# Editing a minibinder against a HAD family hydrolase

The target was a HAD family hydrolase from a Chloroflexota bacterium.

Target sequence: MNVFFDVDYTILAMDGSLRPRTHEVFQEIKDRGHDLYIWSGVGLRHAEVRQHKLEPYVSDIFVKPLGKFETALTTLRIPVTPDFVIDDYPEIVYAFGGFAVKAYYLPNLLDRELDKVLQAILDFAAEGHSSDPGYCAKHNPS

Starting binder: MTRARRQALEALEIFAANPARLGRRAGAFARQHRRVRAGRVPESELPELLEALLSVGFSVFRNDPELYRRLEEIRAQ

The two are predicted to dock like this:
Amino acid sequence: MNVFFDVDYTILAMDGSLRPRTHEVFQEIKDRGHDLYIWSGVGLRHAEVRQHKLEPYVSDIFVKPLGKFETALTTLRIPVTPDFVIDDYPEIVYAFGGFAVKAYYLPNLLDRELDKVLQAILDFAAEGHSSDPGYCAKHNPS
Amino acid sequence: MTRARRQALEALEIFAANPARLGRRAGAFARQHRRVRAGRVPESELPELLEALLSVGFSVFRNDPELYRRLEEIRAQ
């Protein structure tokens, strides 16, 4: 699967510190044979990926669409279709399917939201859905 | 407008007026400003968002007594 993570308030707090469990969860996603991508509405986040030593997990980095999701991948020239999106902004999660995380504004060493994300990815890969309240099925445009 | 939402917007407006002090984070704060203005941040998240904004603001503007004092006034509302 093509797994897409937002940056701010999804894996980074407001002060730029990394959400707990990011390395471990990214490693598990990759070990399960999924491709992992980073995108952000504020631009290409290569510096943050490098700062937190996330390069081994990341297949590519894109600018994230902020709306008009049906045509956004073509407009932004993103050659990879998201299969599962992780974001604190629920509208993009509804558009592609994935997990709407609790926003990570303040550093919290006890935060385990990304463990819930990992389990939802595993459930979705095996069964096509998850029972976690954060899981959102892709909205069908019909 | 709730008190927490108004306080968050006031802090974000200080950030928007001082982008050079924020460095690479300026874009993320500008995006957050637009989201709060548009009502796209749930009210239940605004107290935590405000606490995070003030923490960053006190750090970034530590040596700017006027902006530091404005952030204190925002907190005290």

Every structure was computed rather than measured, as was every judgment of whether an edit strengthened, weakened or maintained binding.

## R24K

Let's begin in a binder loop, where R24K was predicted to destabilize the complex. Arginine had rested against the target's A47 and formed a salt bridge with its E48. Lysine kept only the bridge, and packing against the target's V42 and Y89 was lost elsewhere. Charge alone apparently wasn't enough, and the starting binder remained our baseline.

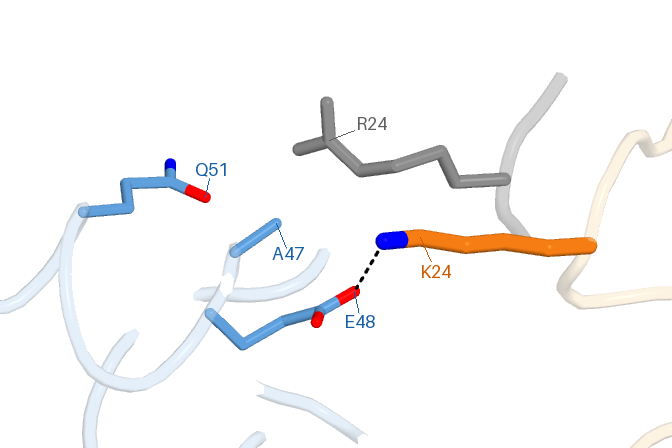
R24K beside the target's A47, E48 and Q51, with the old side chain in gray, the new one in orange and target residues in blue. In every panel, a dashed line is a polar contact in that particular model; the text follows the consensus of the predictions, so the two can differ.

## Q32Y

In helix 2 of the binder, Q32Y was expected to reduce affinity sharply. Glutamine had lain against the target's Y9, but with tyrosine the binder could not be placed reliably. Perhaps the ring was too bulky for that spot.

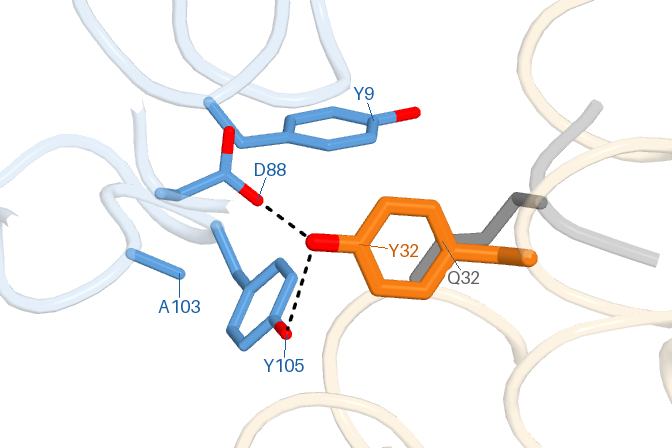
Q32Y with the target's Y9, D88, A103 and Y105.

## R31L

Next door, R31L was predicted to stabilize the complex greatly. Arginine had touched the target's V42 while sitting near another positive charge, the target's K64. Leucine removed that pairing and nestled against both G41 and V42, suggesting that this patch preferred a nonpolar partner. This design became the baseline.

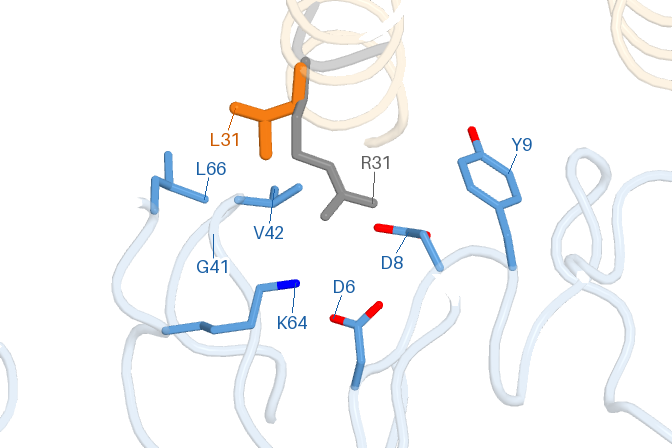
R31L among target residues including G41, V42, K64 and L66.

## R35I

One turn along helix 2, R35I left predicted affinity about the same. Arginine had formed a salt bridge with the target's D88 and leaned on its Y89, whereas isoleucine only grazed Y89. The binder's L31 also lost the target's V42, and its Q32 lost a hydrogen bond to the target's Y105. The contacts don't explain why this cost so little. We kept R35.

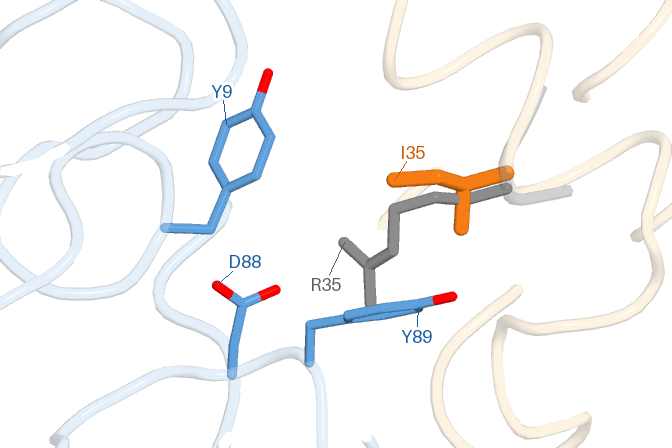
R35I with the target's Y9, D88 and Y89.

## L31E

Back at binder position 31, L31E was expected to reduce affinity. You might think an acid would suit the target's nearby K64, but no salt bridge appeared. Glutamate gave up leucine's fit against G41 and V42, only brushing V42 and L66, and the binder's Q32 lost its hydrogen bond to the target's Y105.

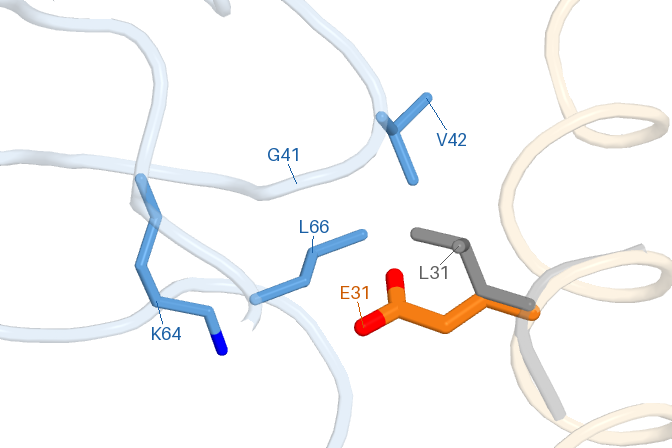
L31E with the target's G41, V42, K64 and L66.

## L31D

The shorter acid, in L31D, was predicted to destabilize the complex too. Aspartate scarcely reached the target's V42. Elsewhere, the binder gained a contact with the target's D15 but lost the Q32 hydrogen bond and its R35 packing against Y89. Both acids seemed poor substitutes for a hydrocarbon surface, so leucine stayed.

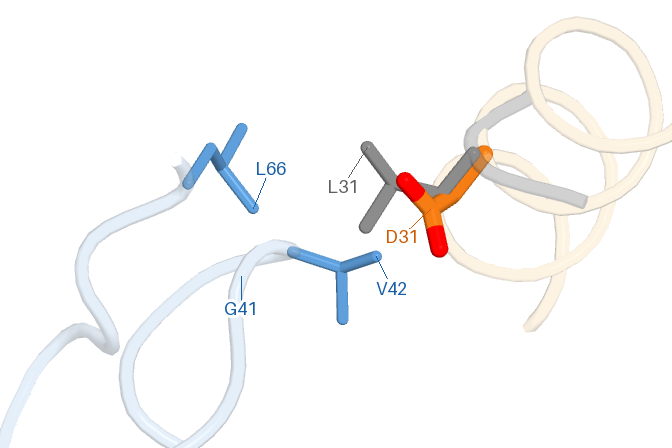
L31D with the target's G41, V42 and L66.

## E45F

Moving to the binder's helix 3, E45F brought a large expected reduction in affinity. Glutamate had both touched and hydrogen-bonded to the target's Y105. Phenylalanine lay against the target's D88 and Y89 instead, and the whole binder shifted. Helix 2 gained contacts with the target's D15 but lost its hold on G41, its hydrogen bond to Y105 and its salt bridge with D88. Glutamate may have helped set the binder's orientation.

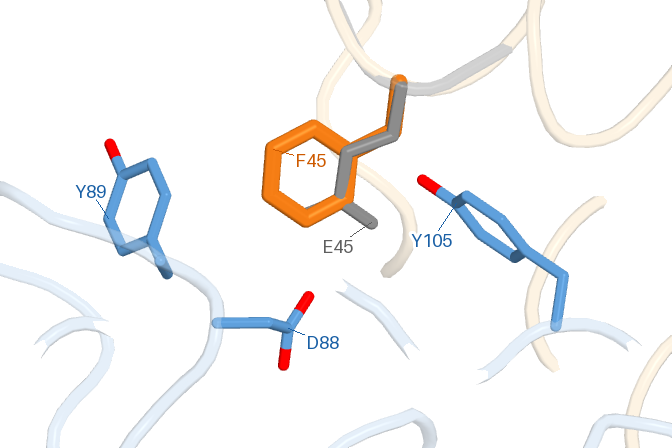
E45F with the target's D88, Y89 and Y105, the old binder overlaid on the new pose.

## A76R

Out in the binder's helix 4, A76R made essentially no difference to predicted stability. Neither alanine nor arginine made a lasting contact with the target, and the edit was not kept.

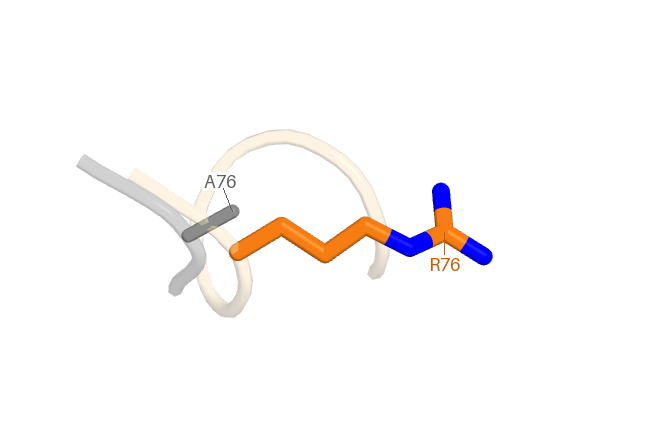
A76R, with no target residue near enough to be drawn.

## L31M

With L31M, affinity was expected to hold steady. Like leucine, methionine covered the target's G41 and V42, and it also reached L66. The binder picked up contacts with the target's Q51, M14 and D15, while losing the Q32 hydrogen bond and its R35 packing against Y89. A flexible nonpolar chain seemed a fair alternative, but the baseline kept leucine.

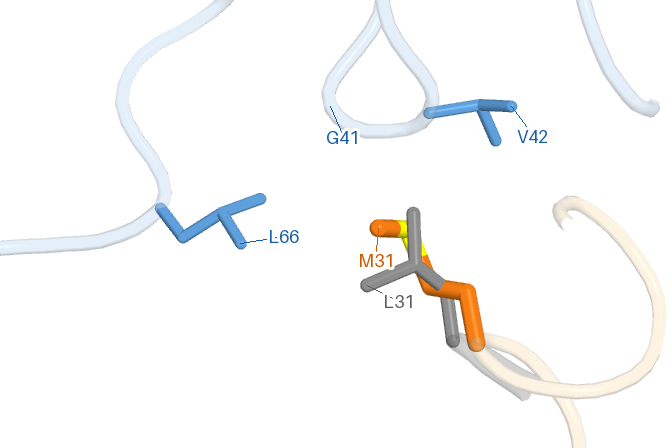
L31M with the target's G41, V42 and L66.

## A52I

A52I, in helix 3, was predicted to destabilize the complex severely. The binder's small alanine had been tucked among the target's M14, Y105 and L106. With isoleucine, no dependable binding arrangement emerged, probably because a branched side chain had no room there.

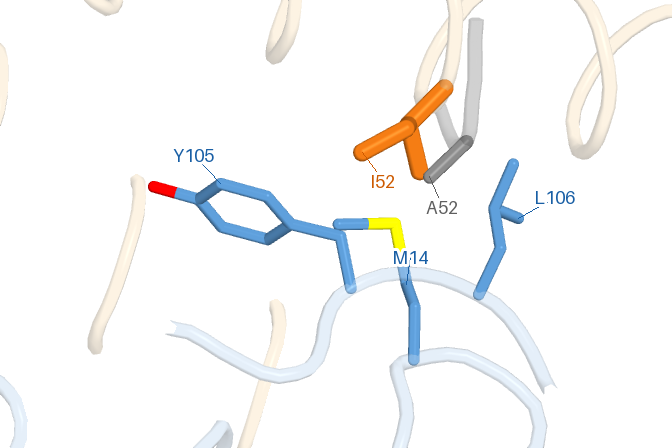
A52I with the target's M14, Y105 and L106.

## E51R

Reversing the neighboring charge with E51R left expected affinity much as it was. The binder's glutamate had rested on the target's L106, which arginine only skimmed. Neither the charge nor that contact appeared decisive, and E51 stayed.

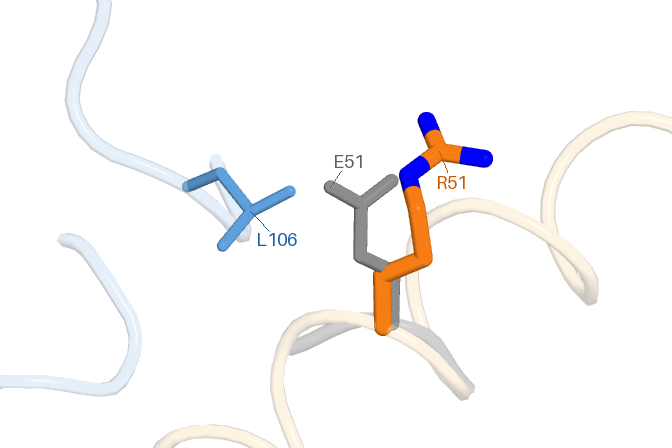
E51R beside the target's L106.

## R24F

Returning to the binder's loop, R24F was expected to reduce affinity. In this baseline, arginine made only light contact with the target's A47, and phenylalanine made similarly faint contact with V42 and E48. The damage may have been indirect, since the binder's L31 and Q32 lost their packing against the target's V42 and Y9, respectively.

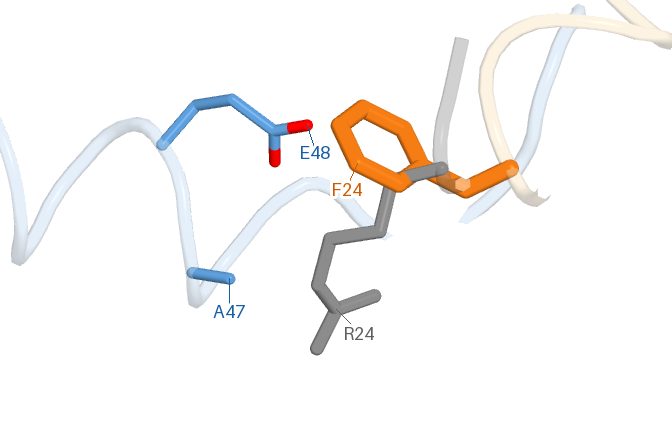
R24F with the target's A47 and E48.

## L31F

For L31F, the prediction was a far less stable complex. Phenylalanine met the target's L66 but abandoned G41 and V42, which leucine and methionine had both covered. So being nonpolar was apparently not sufficient, and the rigid ring may have been the wrong shape.

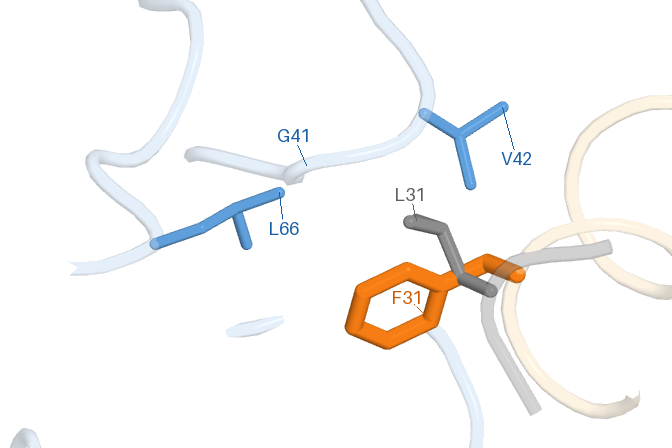
L31F with the target's G41, V42 and L66.

## S59R

S59R, farther along the binder's helix 3, had no appreciable effect on predicted affinity. Serine had made no persistent target contact. Arginine just reached the target's D15 without forming a salt bridge, and the baseline stood.

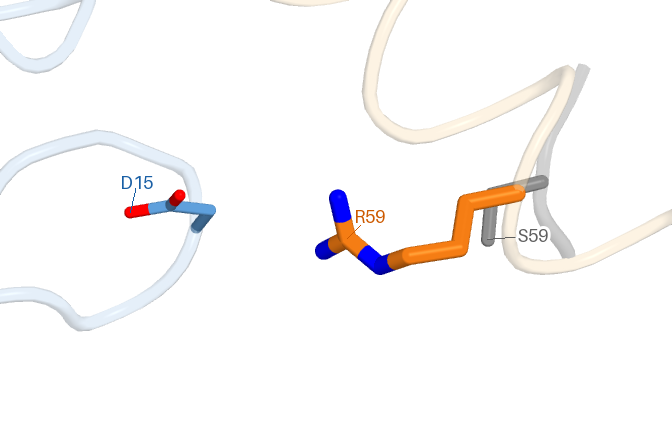
S59R near the target's D15.

## L49V

Also in helix 3, L49V was expected to enhance affinity. Valine sat against the target's Y105, just as leucine had. Elsewhere, the binder's R24 settled onto the target's A47 and its V56 onto D15, while packing against V42 and Y89 and the Q32 hydrogen bond were lost. The smaller side chain may have let the helix seat differently, though these mixed changes don't clearly explain the gain. This design became the baseline.

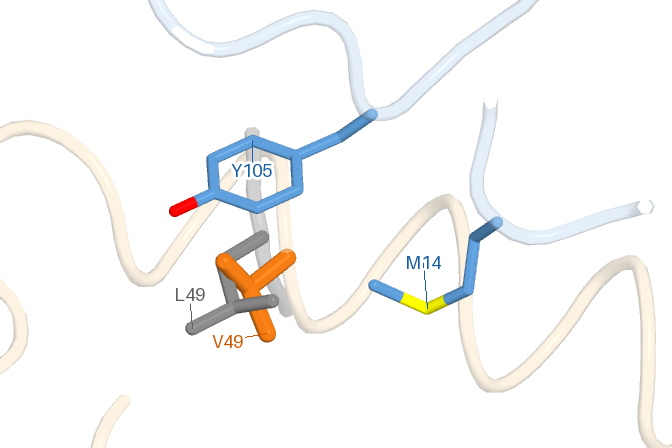
L49V with the target's M14 and Y105.

## L53W

One turn on, L53W was predicted to destabilize the complex drastically. The binder's leucine had pressed against the target's M14, and tryptophan left us without a trustworthy model of the complex. Its large ring system probably overfilled the space.

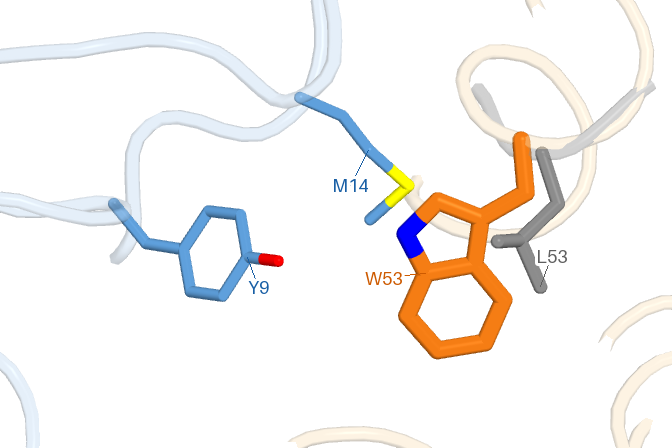
L53W with the target's Y9 and M14, the variant overlaid on the earlier design's pose.

## E51L

Expected affinity was essentially unchanged by E51L. The binder's leucine lay against the target's L106, as glutamate had. An acid, a base and a hydrocarbon had now fared alike here, suggesting a tolerant position, and we kept glutamate.

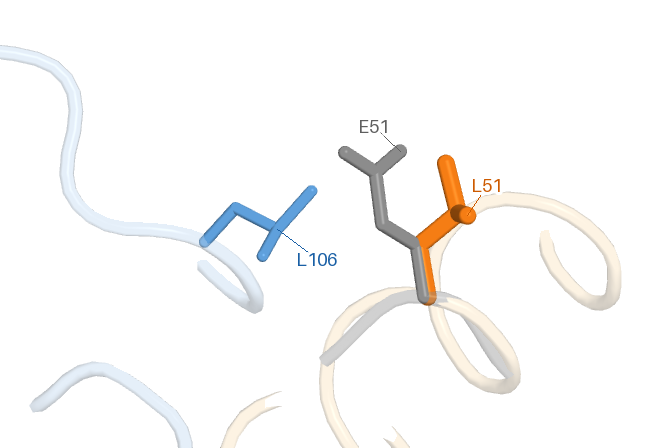
E51L beside the target's L106.

## R25H

In the binder's helix 2, R25H was predicted to destabilize the complex. Arginine had lightly touched the target's loop at M14, D15 and G16, while histidine made no sustained contact. The binder's V56 also lost the target's M14. Arginine's reach, and possibly its charge, seemed to matter, so it stayed.

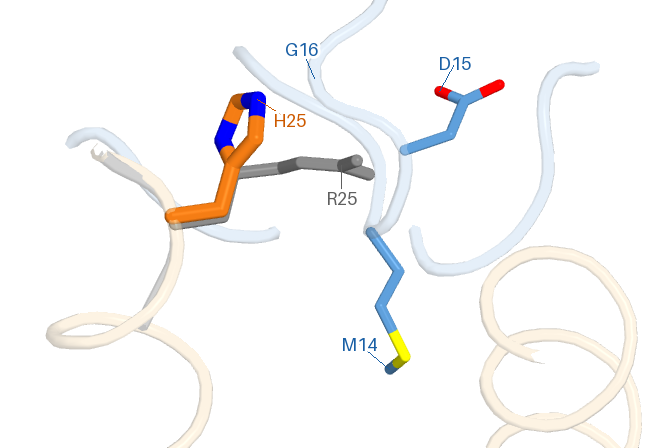
R25H with the target's M14, D15 and G16.

## F29H

One turn away, F29H was expected to enhance affinity. Histidine retained phenylalanine's contact with the target's M14. Meanwhile, the binder's R25 gained a salt bridge with the target's D8, a hydrogen bond to the A13 backbone and packing against G16, although the binder's R40 lost a salt bridge with the target's E91. The smaller, more polar ring may have let R25 settle in, and the edit was kept.

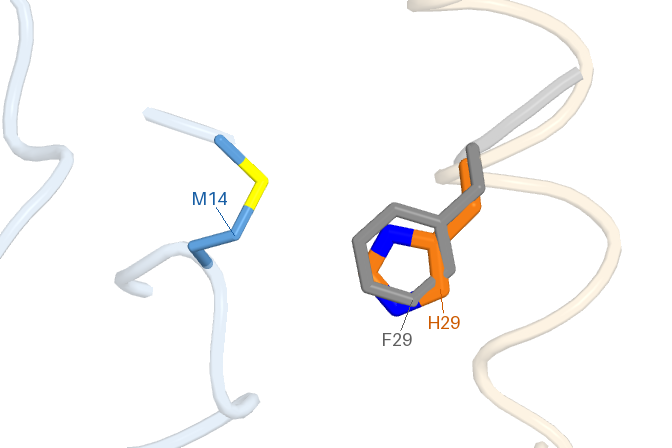
F29H beside the target's M14.

## What the predictions favored

The best design carried R31L, L49V and F29H. It was predicted to form a much more stable complex than the starting binder, with a confidently modelled interface.

Final binder: MTRARRQALEALEIFAANPARLGRRAGAHALQHRRVRAGRVPESELPEVLEALLSVGFSVFRNDPELYRRLEEIRAQ

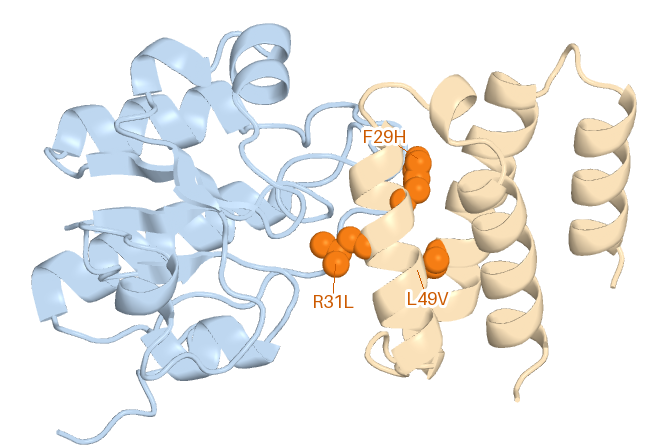
The whole final complex, with the target in pale blue, the binder in pale orange and side chains that differ from the start as orange spheres.

So what did this target want? Around its M14, Y105 and L106, the predictions favored modest nonpolar side chains on binder helix 3: valine at 49, alanine at 52 and leucine at 53, with V56 also meeting M14. At the target's G41 and V42, they favored leucine or methionine at binder position 31, over charged residues or phenylalanine.

Around that core, they favored the binder's polar side chains: R24 near the target's A47, R25 reaching its D8 and loop backbone, H29 on M14, Q32 on Y9, and E45 hydrogen-bonded to Y105. The binder's E48 and R40 also met the target but were never varied, while positions 35, 51, 59 and 76 tolerated the edits tried.

Above all, the predictions argued against bulk in close quarters: large aromatic rings at binder positions 31, 32, 45 and 53, or even isoleucine in place of the alanine at 52.